The nanobody covers a surface where a helix of the target lies beside a set of strands and loops, mixing aromatic and aliphatic side chains with several acidic ones. The target is an Activator of Hsp90 ATPase homologue 1/2-like C-terminal domain-containing protein from Leptospiraceae.

Target sequence: METRSIVKEFQFDYPLMRVWNAVTVNEELIHWLADKVTGRPKEGANFAWTWRLGMEGDLTTNGIYKKIIPFKELILLWQDHPAGEIELKLEFHSLGEDSSKLVVTNSGYPVGDKYDVWIEAASEGWEEEGKHLREYLKKS

Starting nanobody: QLQLVESGGGLVQAGGSMRLSCAASGTINFFLVGWHRQAPGKQRELVAKIVNDDTDYDDSVKGRFTISRDNTKNTVYLQMNSLKVEDTAVYYCAALIDPGLRKSYWGQGTQVTVSS

Backbone model:
């Protein structure tokens, strides 16, 4: 089955290590990504992200850490994505002592007009999460 | 861009029934789809949801309201029976399409008014 991806690039005025920690340390992730995060990054380990949607309950999504190259690359594979085998690849690049770039590749979305809603949502959603990460880095 | 449009609201007497519809501009096979409501002077609250085909309801509407979806029509429904005056609110359809993202999409809402 043919699939497609989106790619987003984010440049930060922070060292690569700071951005790496913000994305891989669960105690940091709960400040910008999700309300609860379980599962520490190790190849083959499970992760779970939980959002509190108000008094009616929590929403939890699950996946695995498919690949980890410290300070360079992280690949997550969702186990509960309605669109199928959906991956998130995060690539980290140093641009200098106080500068870095994060490249986000979100892939596996089916080709077809009826599925455009998924790729459009992914594009908008990762743009927003990049803004949340930027805001978090400013505060921390 | 995903668009959600609610319809079916209006005026109804207590004890009556009404069906709300939420038409989507694409597939409705989303991670989470739900109905929310906001009564005058109150906070918006979740009424009913579908998460990976599992349904869940707020206690105040259990047994009276039913959420469903029809993938052939790209539409989510809220069947509301045994309506009470306290069900008066603006009802919103919302979706979370991607489980890896917190971005929600909302309709503009439809007014439901239950008269005694």

Residues are numbered sequentially along each chain, without an antibody numbering scheme. All structures and effects here are computed, and none is confirmed by experiment. Each mutant is built on the current lead, initially the starting nanobody.

## Mutant 1: L32→I + D98→Y

L32→I + D98→Y is predicted to stabilize the complex. In CDR3, D98 hydrogen-bonds to target H81 and Y109, whereas the tyrosine lies against target W78, A121, A122 and G125. In CDR1, L32 rests on target L59, while isoleucine only grazes that area. Neighbouring binder F31 gains target W78 and H81, although a few contacts elsewhere disappear. The gain may come from this repacking, but neither mutation can be credited alone. Both are carried forward.

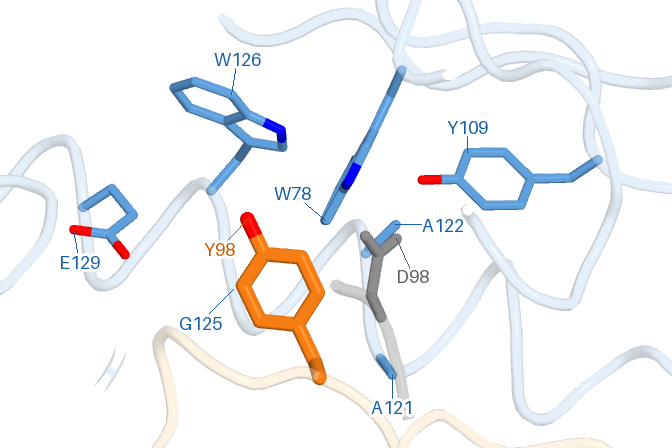
D98→Y, with the old side chain gray, the new one orange and target residues blue, including W78, Y109 and A121. Dashes in these pictures mark polar contacts in a single prediction; only those that persist from model to model count as bonds in the text.

## Mutant 2: I32→V + L101→I

I32→V + L101→I is predicted to destabilize the complex strongly and is dropped. In the current lead, CDR3 L101 lies along target helix residues E124, G125 and E128, while binder I32 makes only light contact. The mutant cannot be placed reliably. Branching closer to the backbone at 101 may fit the helix poorly, though the shorter side chain at 32 could also matter.

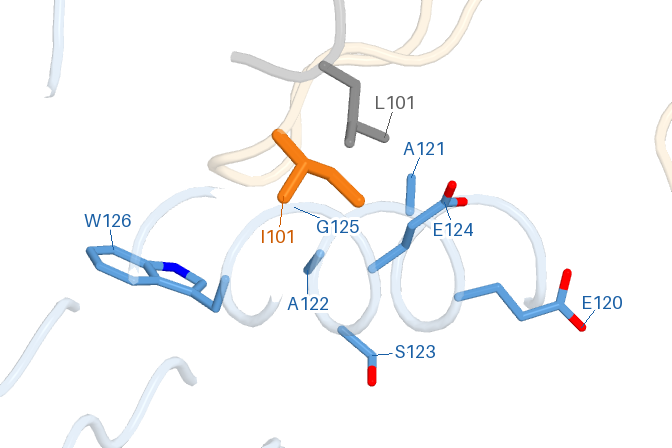
L101→I laid onto the current lead's pose, beside target residues E120 to W126.

## Mutant 3: F31→P + P99→V

Predicted stability is about unchanged by F31→P + P99→V. CDR1 F31 spans target L59, T61, W78, H81 and P82, and proline keeps no consistent contact. The nanobody shifts: CDR3 position 99 moves from target W51 and L59 to D80, H81, P82 and W118, while binder Y98 picks up target W51, L53 and L59. Binder T27 and N29 lose hydrogen bonds. New CDR3 packing seems to offset the CDR1 losses, and the current lead stays.

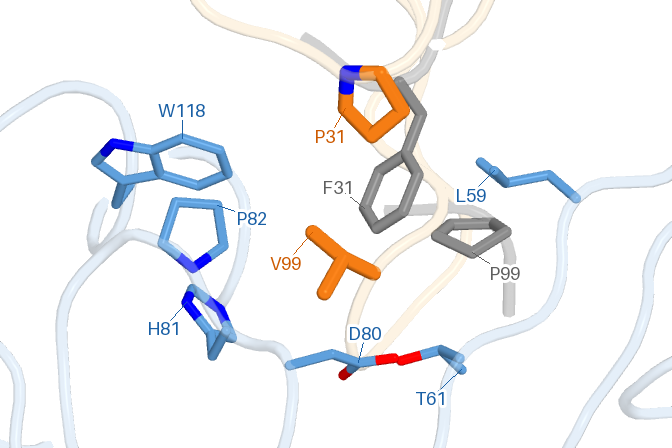
F31→P + P99→V, with the old binder laid onto the new pose, near target L59, H81, P82 and W118.

## Mutant 4: N52→R

A large destabilization is predicted for N52→R. In CDR2, N52 sits at the fringe of target L59, T60 and D80. Arginine could in principle pair with that aspartate, but no dependable binding mode emerges. The site may lack room for a long, charged side chain, and asparagine is kept.

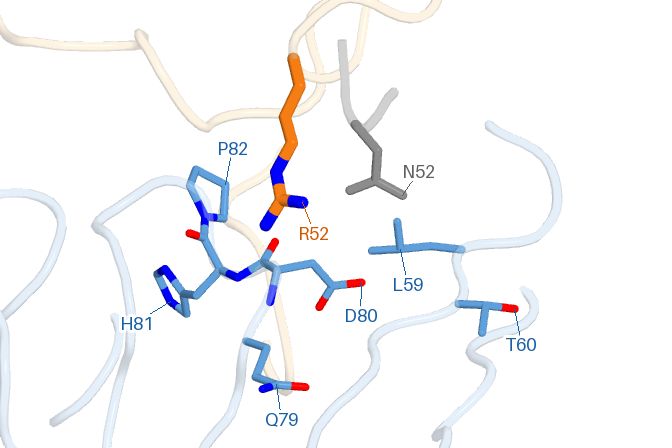
N52→R superposed on the current lead's pose, near target L59, T60 and D80.

## Mutant 5: N52→K

N52→K is predicted to destabilize the complex severely. Lysine is slimmer than arginine, yet it too leaves the nanobody's placement uncertain. The two results suggest that length or positive charge is unwelcome here, however lightly binder N52 touches the target. The current lead stands.

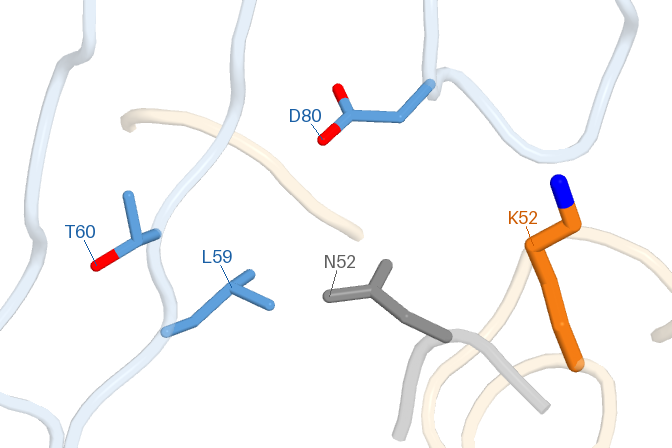
N52→K laid onto the current lead's pose, with target L59, T60 and D80.

## Mutant 6: I97→L + R102→N

Together, I97→L + R102→N are predicted to destabilize the complex greatly, so neither is kept. In CDR3, I97 nestles against target V117, W118 and A121. Binder R102 forms a salt bridge with target D35, hydrogen-bonds to the backbone of target R52 and leans on L53. Asparagine lacks the charge and reach for that bridge, a plausible cause, but the mutant has no reliable pose and the two effects are not separated.

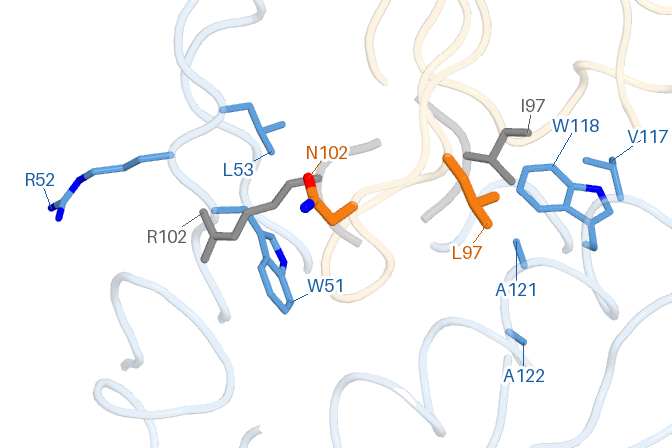
I97→L + R102→N laid onto the current lead's pose, near target R52, L53, V117 and W118.

## Mutant 7: K49→D + G100→Q

For K49→D + G100→Q, the prediction is a much less stable complex. CDR2 K49 donates a hydrogen bond to the backbone of target E56, and CDR3 G100 skims target W51 and E129. Aspartate cannot donate that bond and may be repelled by the glutamate, while glutamine may crowd a spot suited to glycine. Either could explain why the mutant finds no settled position. Both are discarded.

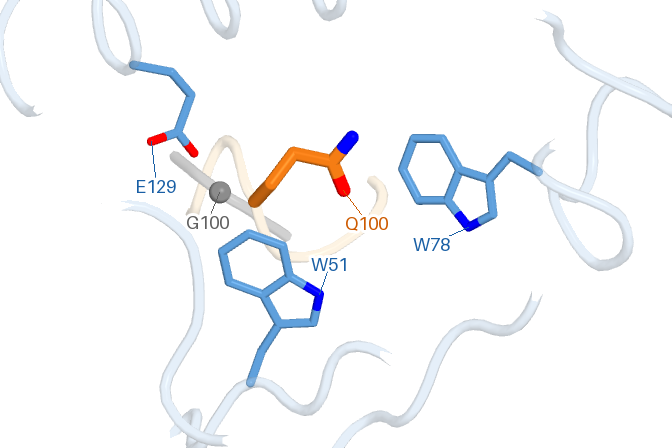
G100→Q superposed on the current lead's pose, with target W51, W78 and E129.

## Mutant 8: N52→V + I97→L

N52→V + I97→L is predicted to destabilize the complex sharply and is set aside. Binder V52 holds no persistent contact, and L97 retains target A121 but loses V117 and W118. Isoleucine's shape may therefore matter on this hydrophobic stretch of helix. Leucine is not tested alone, however, and position 52 is itself sensitive.

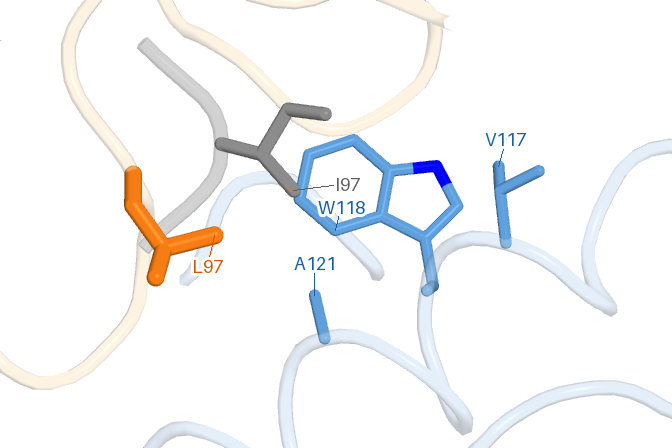
I97→L beside target V117, W118 and A121.

## Mutant 9: F30→V

F30→V is predicted to stabilize the complex and joins the current lead. CDR1 F30 presses against target V117 and W118, whereas valine only brushes target P82 and W118. The contacts do not explain the gain. One possibility is that a smaller side chain lets the loop settle more comfortably.

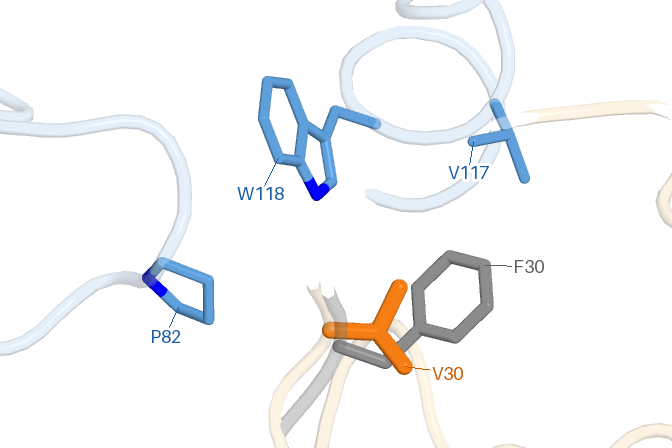
F30→V with target P82, V117 and W118.

## Mutant 10: T27→W

With T27→W, the complex is predicted to lose stability. CDR1 T27 touches target Y115 and W118 and shares a backbone-to-backbone hydrogen bond with target K114. Tryptophan contacts all three, but that bond is gone, as is the one from binder N29 to the backbone of target P82. The bulky ring probably displaces the loop, so threonine stays.

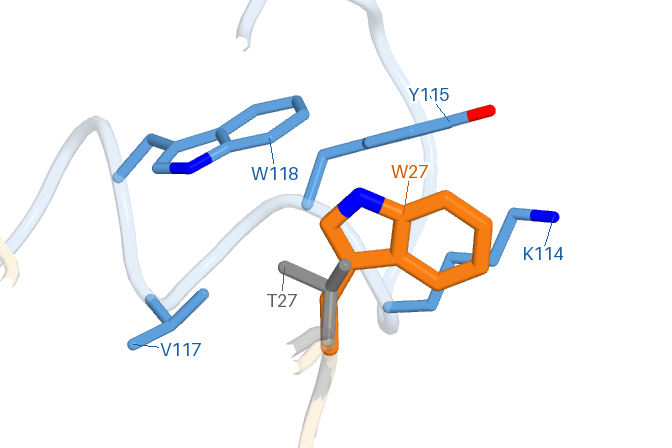
T27→W near target K114, Y115, V117 and W118.

## Mutant 11: R102→W

R102→W is predicted to destabilize the complex heavily and is not retained. In the current lead, R102 pairs with target D35 and lies against target W51 and L53. Tryptophan offers hydrophobic surface but no charge, and it yields no trustworthy pose. This single mutation shows that the prediction depends on position 102, plausibly through the salt bridge.

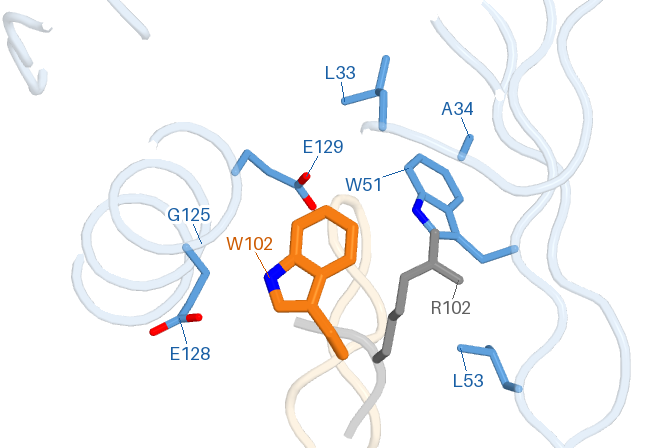
R102→W laid onto the current lead's pose, near target A34, W51, L53 and E129.

## Mutant 12: Y98→D

Y98→D, which restores the starting residue, is predicted to stabilize the complex and is carried forward. Binder Y98 contacts target W78, A121, A122 and G125 and hydrogen-bonds to W126. Aspartate merely grazes target A121 and G125, without recovering its original hydrogen bonds. Binder V30 and F31 both gain packing against target W118, while binder L2, N29 and L96 each lose a contact.

Removing the ring may let CDR1 seat better. The result also hints that L32→I drives the gain in mutant 1, although position 30 differs between the two backgrounds.

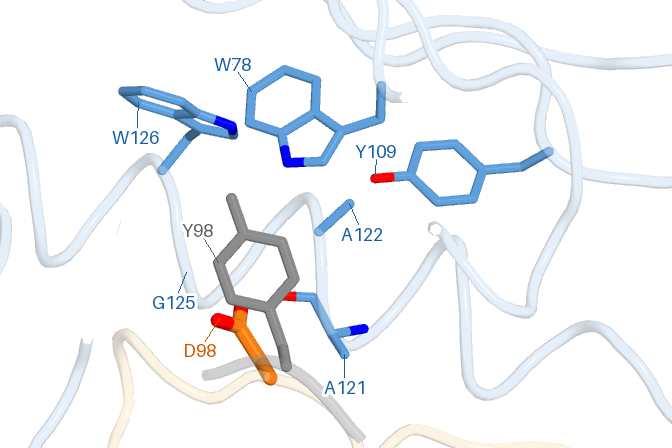
Y98→D among target W78, A121, G125 and W126.

## Mutant 13: R102→F

The complex is predicted to be far less stable with R102→F. The salt bridge to target D35 is now the only clear contact of binder R102, and phenylalanine leaves the binding mode undefined. Asparagine, tryptophan and phenylalanine differ widely in size but are all neutral, which points to lost charge as the shared problem. Arginine remains.

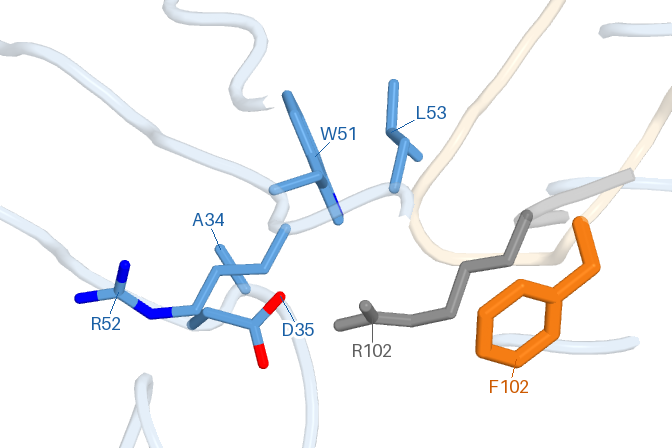
R102→F superposed on the current lead's pose, near target D35, W51 and L53.

## Mutant 14: G26→Q

G26→Q is predicted neither to stabilize nor to destabilize the complex appreciably. CDR1 G26 hardly reaches target K114. Glutamine contacts target K114, D116 and V117 and hydrogen-bonds to the backbone of the latter two, but binder Q1 loses its backbone hydrogen bond to target E120. The gains and loss may cancel, and glycine is kept.

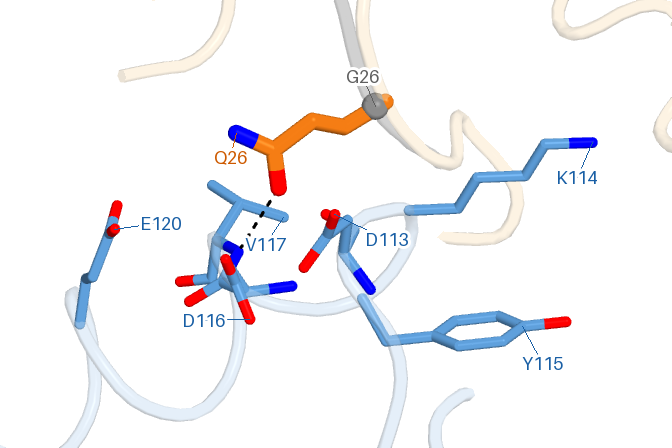
G26→Q beside target K114, D116, V117 and E120.

## Mutant 15: G26→E

G26→E leaves predicted stability essentially level. Glutamate bonds to the same target backbone positions as glutamine and rests on target K114 and V117, while binder L2 regains target V117. Against this, the new charge sits near target E120, and binder Q1 again loses its bond. Extra contacts at this edge appear to bring no net benefit, so the current lead holds.

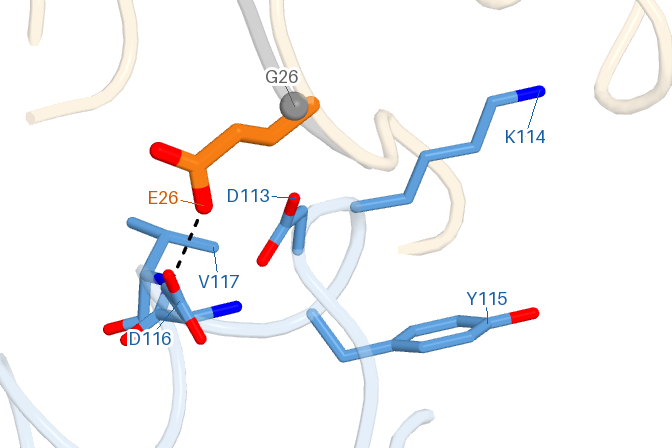
G26→E with target K114, D116 and V117.

## Mutant 16: D98→N + Y105→M

Little change in stability is predicted for D98→N + Y105→M, and neither CDR3 mutation is adopted. Asparagine adds a hydrogen bond to the backbone of target A121, while methionine gives up the tyrosine's faint contact with target V117. Binder T27 and R102 gain packing on target K114 and W51, respectively. Unless opposing effects cancel, neither the charge at 98 nor the ring at 105 seems essential.

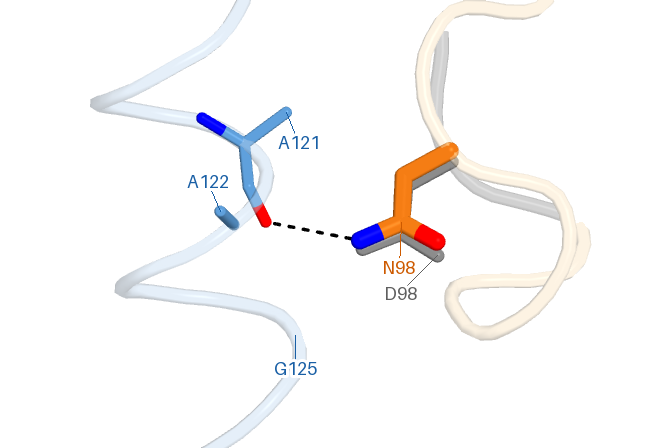
D98→N near target A121, A122 and G125.

## Mutant 17: D98→I

D98→I is predicted to destabilize the complex, so aspartate stays. Isoleucine sits against target A121, which aspartate only skims, and binder L2 regains target V117. These added contacts do not account for the loss. Taken with tyrosine and asparagine, the result suggests that a small polar residue suits position 98 in this background.

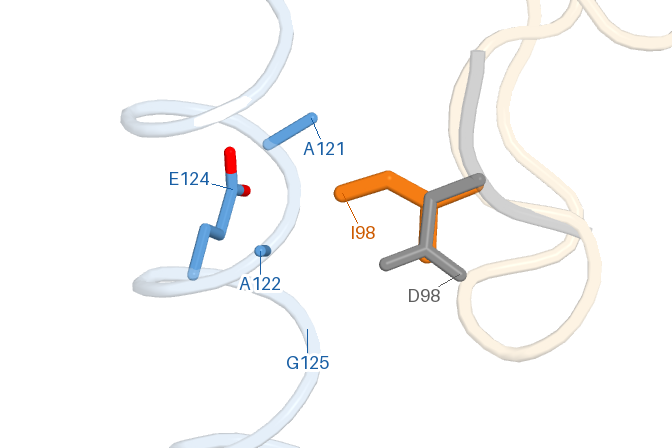
D98→I beside target A121, A122, E124 and G125.

## The resulting design

The best design is mutant 12, which differs from the start by F30→V + L32→I. It is predicted to form a far more stable complex, and its interface is modelled with confidence.

Final nanobody: QLQLVESGGGLVQAGGSMRLSCAASGTINVFIVGWHRQAPGKQRELVAKIVNDDTDYDDSVKGRFTISRDNTKNTVYLQMNSLKVEDTAVYYCAALIDPGLRKSYWGQGTQVTVSS

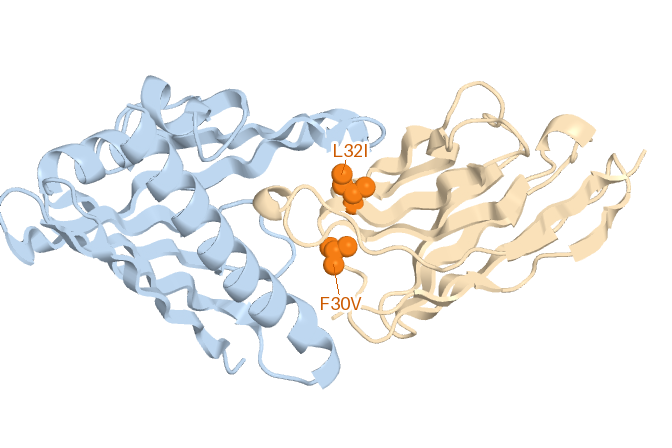
The whole final complex, with the target pale blue, the binder pale orange and the side chains from F30→V + L32→I as orange spheres.

## What this target wants

The predictions favor a hydrophobic centre of well-fitted side chains. Binder I97 covers target V117, W118 and A121, and binder T27, V30 and F31 also gather around target W118. Binder F31 extends to target L59, T61, H81 and P82, while binder P99 meets target W51 and L59, although a shifted pose can compensate for replacing this pair. Binder L101 follows the target helix at E124, G125 and E128.

Around that centre, they favor positive charges and hydrogen-bond donors facing the target's acidic residues. The best supported is binder R102 with target D35. In the final model, binder K103 also pairs with target E124, and binder K49 and S104 hydrogen-bond to target E56, though none of these three is tested alone.

Modest side chains are favored elsewhere on the binder: threonine at 27, valine at 30, asparagine at 52, a small polar residue at 98 and probably isoleucine at 32. The predictions argue against neutralizing 102, placing long cationic residues at 52, or adding hydrophobic bulk at 27, 30 or 98, even where that bulk makes more contact with the target.